The starting design was an antibody Fv set against the strands and adjoining loops of a DUF2147 domain-containing protein from Hyphomicrobiales.

Target: MATPRLAIASISLAFLAVASPARADSIDGKWCSEDGRRIVIDGAMGLWGQAGLRLTGEYLRYTYLFAMPAGEPEAGQRVEMRFRRADQRIAVKIGDGEPKLWQKCPPEVS

Starting design: VH: EVQLQQSGPVLVKPGASVKISCKASGYIFLFYATHWVRQSNGKSLEWIGRIEPIDGEISYKHNFKDKASLTVDKSSSTAYMELHSLTSEDSAVYYCAREGFDYWGQGTTLTVSS VL: QAVVTQESALTTSPGETVTLTCRSSTGAGLKGYYVNWVQEKPDHLFTGLIAGDFSRVPGVPARFSGSLIGDKAALTITGAQTEDEAIYFCALDDGPHVVFGGGTKLTVL

In silico complex, binder last:
Amino acid sequence: MATPRLAIASISLAFLAVASPARADSIDGKWCSEDGRRIVIDGAMGLWGQAGLRLTGEYLRYTYLFAMPAGEPEAGQRVEMRFRRADQRIAVKIGDGEPKLWQKCPPEVS
Amino acid sequence: EVQLQQSGPVLVKPGASVKISCKASGYIFLFYATHWVRQSNGKSLEWIGRIEPIDGEISYKHNFKDKASLTVDKSSSTAYMELHSLTSEDSAVYYCAREGFDYWGQGTTLTVSS
Amino acid sequence: QAVVTQESALTTSPGETVTLTCRSSTGAGLKGYYVNWVQEKPDHLFTGLIAGDFSRVPGVPARFSGSLIGDKAALTITGAQTEDEAIYFCALDDGPHVVFGGGTKLTVL
């Protein structure tokens, strides 16, 4: 007595990515403050400071949100960042502090 | 909740100047440019200019450079547009909008009449 | 100085899919622009629909979507409703400057 069983074929749906317009602008990149702070943003992944402490933030193309890492005076405070398309800088707000501008890090030279 | 609250309607004579305010709330004001747009009878929108509140950087449409002056008051999260040397052709509804045009003020009706 | 062209008027019916387009007069198409979509309802009620990254503004119904089709930006309403009768503007934003299209009057019968 053989019962035929239907094999459920797994259908892999390839998502057809709709090509977005070529937009060079996002919050991704290496960002430096005037007081010597630094972050590298690559999507949700962030690398904080000179040591490159790994963190995961809330990433949208123009915004990045994370908690200030341990070892900073503002540890645990909310950090909000937004990319300014007009001049290629980011606005950065730490906790309840006044927003300040950060720019692209200078090229690494000795 | 993001809100942009504009000052009330204005009736003035030709040659006057007026200042329209746009009070922002519900977002980090210094993170977003404020844009100014007008709509005249006939339904088209004209972009006037924008101001970046964090550093005061301004861009104008070329034909508005001598007509409009944009400022901000960071402490009150308020943007201002002053309009100069008004004529009847400047009668319109004037709007502020947040960068991205996602949120708009309610509009300020300006009537220039002799 | 770019000219932004939209259909002057379109008519659709409830439940139909309609696509509004927005195009720049420049030879480079939409390269270098963010495109924002805005709805105007009666009594000069302006609300944003689609941000420059093609995300919907919070609270905008899922039937609204933004995309690129060739050299044009497109606003698609999937399953139009009578309340979608409005004027729709696109705004082309190159960073410092913005140009609005002439607007499309959408009628839903």

Binder residues are marked HC (heavy chain) or LC (light chain) and numbered sequentially along each chain; unmarked residues belong to the target. Every structure and every verdict on binding here was computed, not measured.

HC F31 lay across the strands bearing E80, R82 and A91 to K93, while HC I54 covered A91 and P99 to L101. Acidic residues met arginines: HC E52 and HC E57 paired with R84, HC D55 with R84 and R89, and HC E99 with R82. LC Y34 rested against D25, Y62 and R85.

The first step combined HC I54->Y in CDR-H2 with HC E99->W in CDR-H3, and predicted affinity was far lower. The isoleucine had covered a largely nonpolar patch and the glutamate had formed a salt bridge with R82. With both replaced by aromatics, no reliable placement emerged, so neither change could be singled out. The parent sequence was retained.

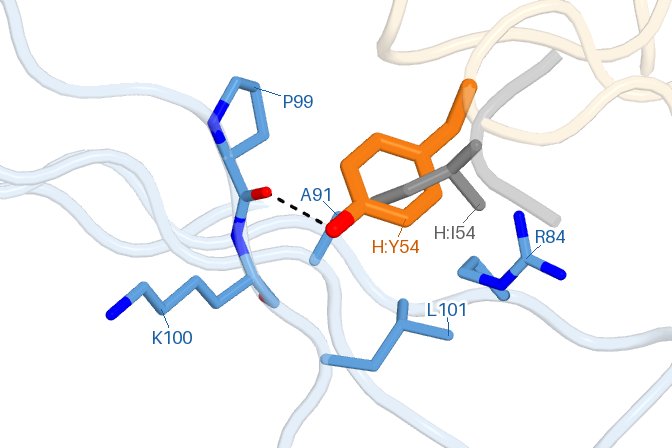
HC I54->Y near R84, A91 and P99 to L101, with the old side chain gray, the new one orange and target residues blue. In every panel, a dashed line is a polar contact in that particular model; the description keeps to bonds found in a majority of the models.

HC F31->L, in CDR-H1, outperformed the starting design in silico. Leucine kept E80, A91, K93 and the backbone hydrogen bond to R82, but gave up M81, V92 and P99. The pose shifted, and the HC E52 salt bridge to R84 and LC Y34 hydrogen bond to Y62 disappeared. These losses did not explain the gain, though a smaller hydrophobe may have seated better on the strands. This became the parent sequence.

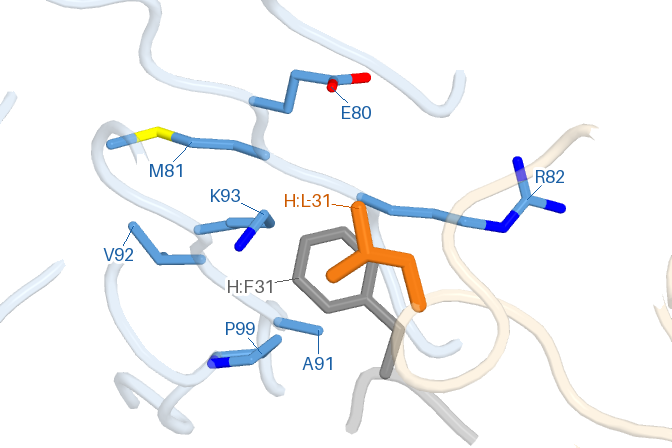
HC F31->L beside E80 to R82, A91 to K93 and P99.

Pairing HC I28->R in CDR-H1 with LC K31->N in CDR-L1 was computed to be unfavorable. Where isoleucine had leaned on K93, arginine added a salt bridge to E80 but put positive charge beside that lysine, possibly offsetting the benefit. The asparagine lost the contact LC K31 had made with A22, and HC D55 slipped off L101. Both changes were dropped.

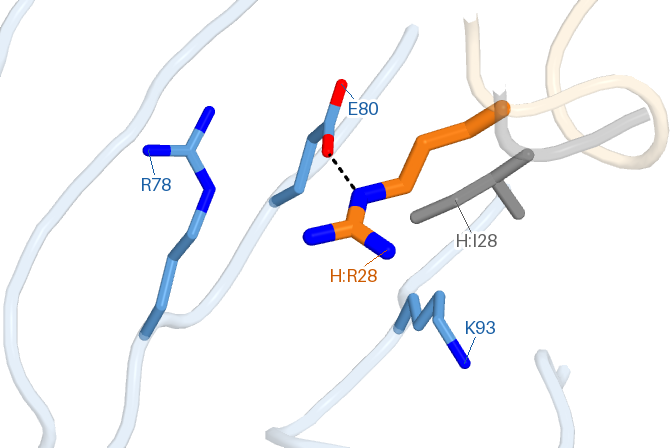
HC I28->R with R78, E80 and K93.

With HC E52->Y in CDR-H2, predicted affinity was higher. The glutamate, by then without its salt bridge, had merely rested against R84; tyrosine contacted both R84 and A86. An aromatic ring can lie along an arginine side chain, which plausibly served better than an unpaired carboxylate. The pose shifted again, and HC E57 lost both its bridge to R84 and its proximity to the like-charged D87. The tyrosine joined the parent sequence.

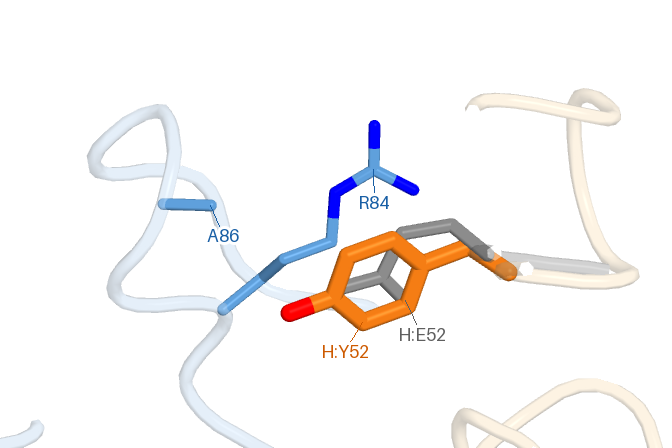
HC E52->Y next to R84 and A86.

HC E99->Y was predicted to destabilize the complex severely. Glutamate had lain against R82 and paired with its charge, whereas tyrosine only grazed R82 and R85. This arginine apparently needed an acidic partner, and the change was discarded.

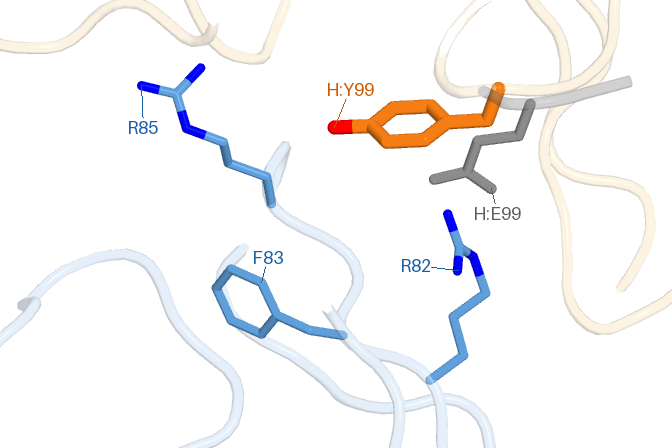
HC E99->Y among R82, F83 and R85.

HC I54->M underperformed in silico by a wide margin and was not kept. Methionine reached P99, K100 and L101 just as isoleucine had, and the only loss was a distant contact between LC D53 and Y62. The contacts did not account for so large a drop; the patch may have preferred a compact, branched side chain to a flexible one.

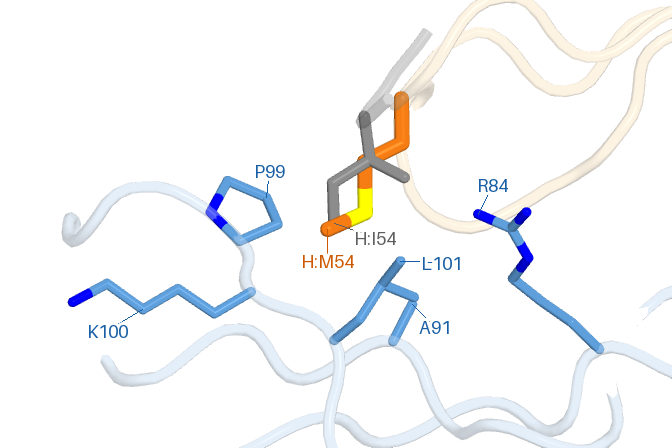
HC I54->M with R84, A91 and P99 to L101.

LC K31->G left predicted affinity essentially unchanged. In this pose neither residue made lasting contact with the target, and a new contact between HC L31 and P99 brought no evident benefit. The parent sequence kept its lysine.

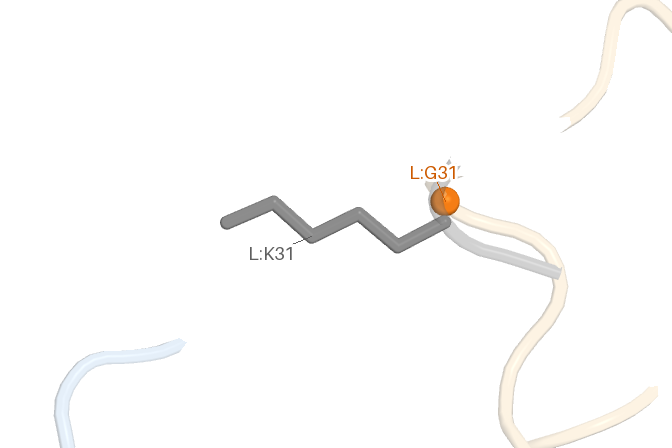
LC K31->G, with the old binder overlaid on the new pose and no target residue near enough to draw.

The step to HC L30->I, in CDR-H1, was computed to be unfavorable. Both isomers touched P99, and HC I54 even gained A91, so the contacts offered no explanation. Branching closer to the backbone may have suited this loop less well, and leucine stayed.

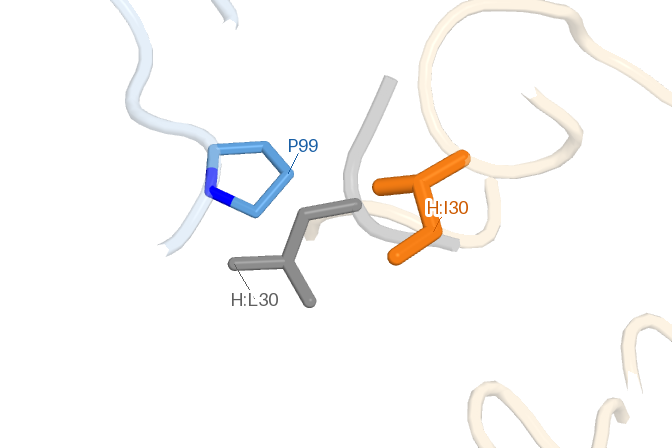
HC L30->I beside P99.

Together, HC E99->D and LC Y34->W in CDR-L1 were predicted to stabilize the complex. The shorter acid preserved the salt bridge and close contact with R82 and added a backbone hydrogen bond to it. Tryptophan retained the hydrogen bond to the D25 backbone and the contacts with D25, Y62 and R85. It exchanged R61 for F83 and formed a hydrogen bond to Y62, as suits a broad ring carrying a donor. Either change could have supplied the gain, and both entered the parent sequence.

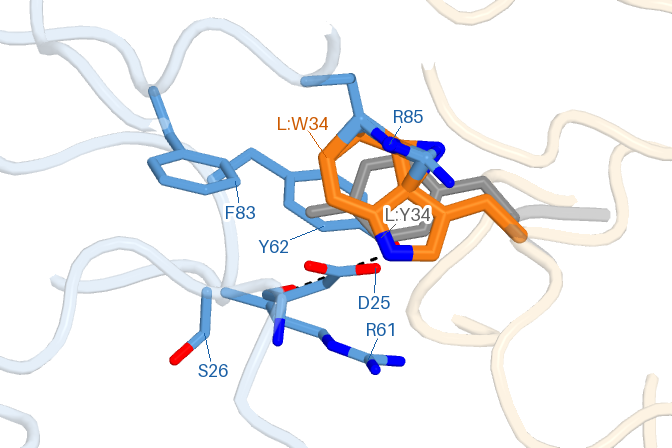
LC Y34->W amid D25, S26, R61, Y62, F83 and R85.

HC G56->S in CDR-H2 with LC D53->T in CDR-L2 performed about as well as the parent sequence in silico. Neither residue at HC 56 engaged the target. Threonine lost the aspartate's hydrogen bond to the R61 backbone and its contacts with R61 and Y62, while LC F54 picked up R61 and HC I54 traded K100 for A91. Neither change was adopted.

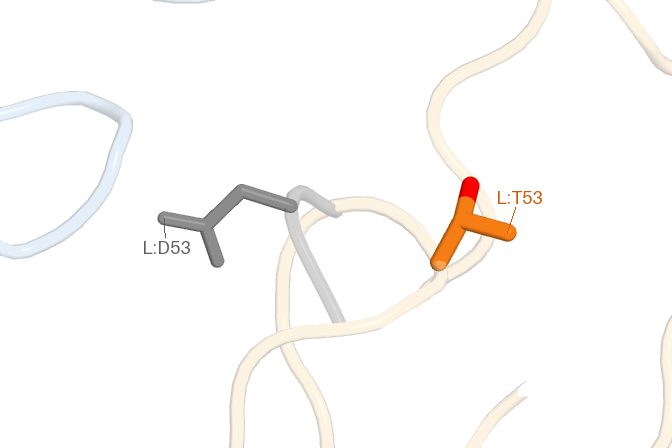
LC D53->T, with the old binder overlaid on the new pose and no target residue within drawing range.

LC S55->D, in CDR-L2, was computed to be neutral. Serine had stood clear of the target, whereas aspartate met L60 and hydrogen-bonded to the R61 backbone. LC D53 also traded its close fit against R61 for a salt bridge. Such polar contacts may only have repaid the cost of displacing water, and serine remained.

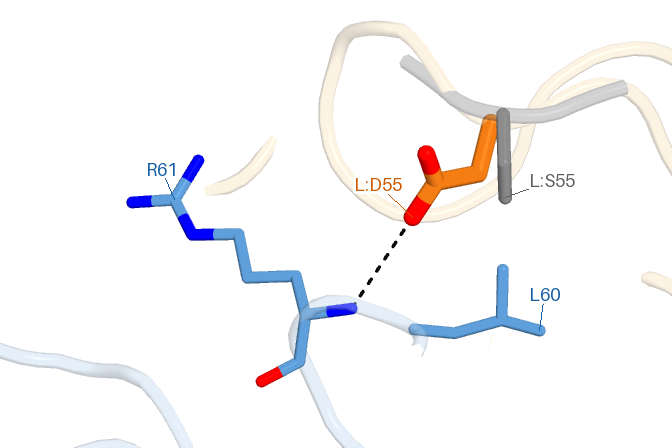
LC S55->D near L60 and R61, with the old binder overlaid on the new pose.

Taken alone, LC D53->T made no appreciable difference to predicted affinity. The aspartate's hold on R61 and Y62 dwindled to a glancing contact with R61, while LC P58 reached L60. The acid therefore seemed dispensable, although the parent sequence kept it.

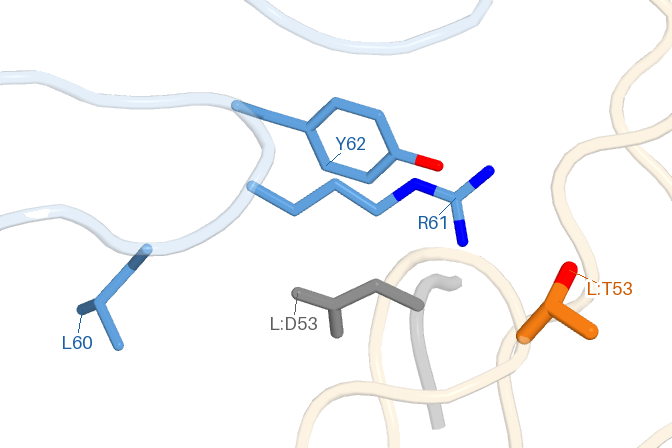
LC D53->T with L60, R61 and Y62.

LC D93->W, in CDR-L3, was predicted neither to stabilize nor to destabilize the complex. Tryptophan still lay against R85 but forfeited the salt bridge and backbone hydrogen bond. Either the ring compensated or those bonds had contributed little. The change was set aside.

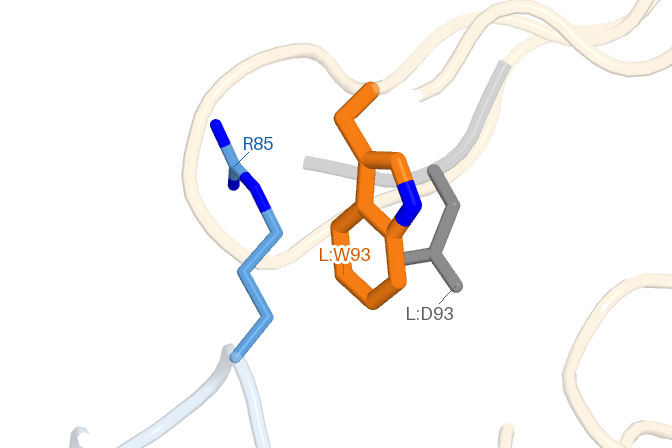
LC D93->W against R85.

For HC G100->A in CDR-H3, predicted affinity stayed about level. Glycine had only brushed R82; alanine reached Y62, and HC Y32 gained a hydrogen bond to E80. There was apparently room for a methyl group but no clear reward, so glycine stayed.

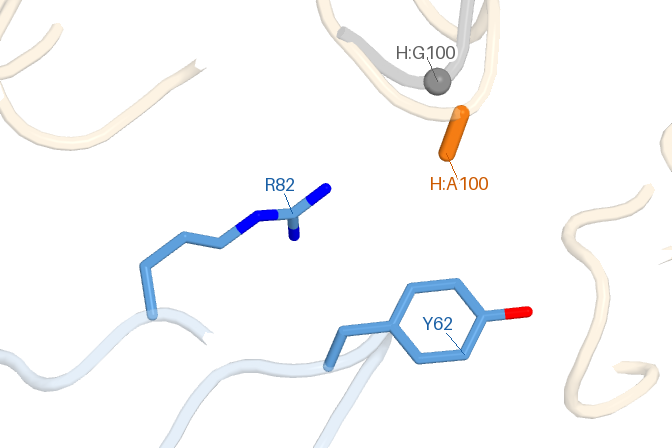
HC G100->A with Y62 and R82.

Combining HC I54->P with LC G52->N in CDR-L2 was computed to be strongly unfavorable. Proline left P99, K100 and L101 and only skimmed R84 and A91. Asparagine contacted and hydrogen-bonded to Y62, but lost the glycine's backbone hydrogen bonds to R61 and Y62. HC L31 gained R82 and P99 while losing V92. Uncovering the nonpolar patch was a plausible cause, but both changes could also have strained their loops. Neither was kept.

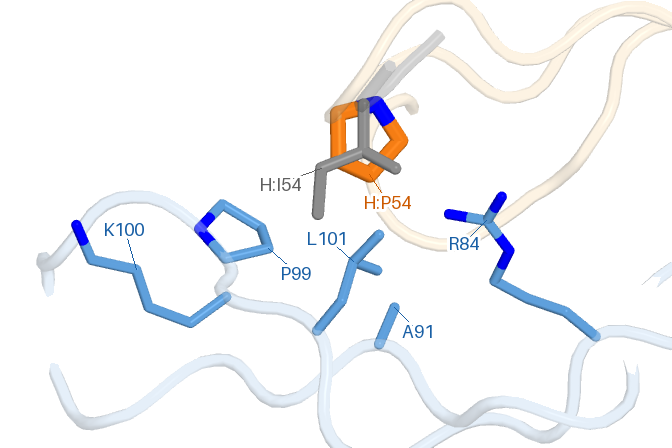
HC I54->P with R84, A91 and P99 to L101.

LC Y33->R, in CDR-L1, roughly matched the parent sequence in silico. Both side chains made only marginal contact with R85, probably too little for the added charge to matter, and tyrosine was retained.

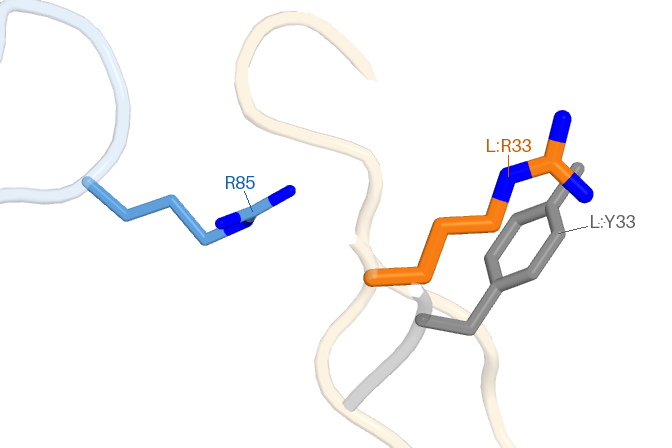
LC Y33->R near R85.

The best design carried HC F31->L, HC E52->Y, HC E99->D and LC Y34->W. Its interface was modelled with confidence, and its predicted affinity was far higher than at the start.

Final design: VH: EVQLQQSGPVLVKPGASVKISCKASGYIFLLYATHWVRQSNGKSLEWIGRIYPIDGEISYKHNFKDKASLTVDKSSSTAYMELHSLTSEDSAVYYCARDGFDYWGQGTTLTVSS VL: QAVVTQESALTTSPGETVTLTCRSSTGAGLKGYWVNWVQEKPDHLFTGLIAGDFSRVPGVPARFSGSLIGDKAALTITGAQTEDEAIYFCALDDGPHVVFGGGTKLTVL

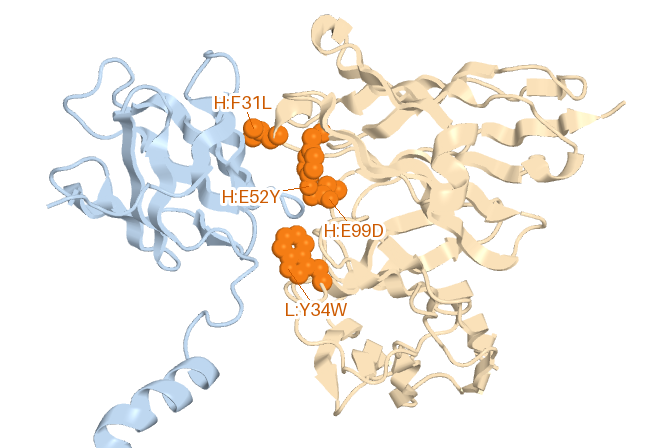
The whole final complex, with the target pale blue, the binder pale orange and side chains that differ from the start as orange spheres.

The predictions favored aliphatic side chains over the target's strands and the adjacent P99: leucine at HC 31 against E80 and A91 to K93, leucine at HC 30 on P99, and isoleucine at HC 54 across P99 to L101. Shape appeared to matter, since even conservative replacements at HC 30 and HC 54 lowered predicted affinity.

The arginines called for different partners. R82 favored a small acid at HC 99, while R84 was served by tyrosine at HC 52 alongside HC D55, which also paired with R89 but was never varied. Tryptophan at LC 34, adopted together with HC D99, spanned D25, Y62, F83 and R85. Changes at LC 33, LC 53, LC 55 and LC 93 mattered little, even when polar bonds came or went.

The predictions argued against aromatics at HC 99 and against replacing HC I54. Less firmly, because each was tried only in a pair, they discouraged arginine at HC 28 beside K93 and the loss of glycine at LC 52.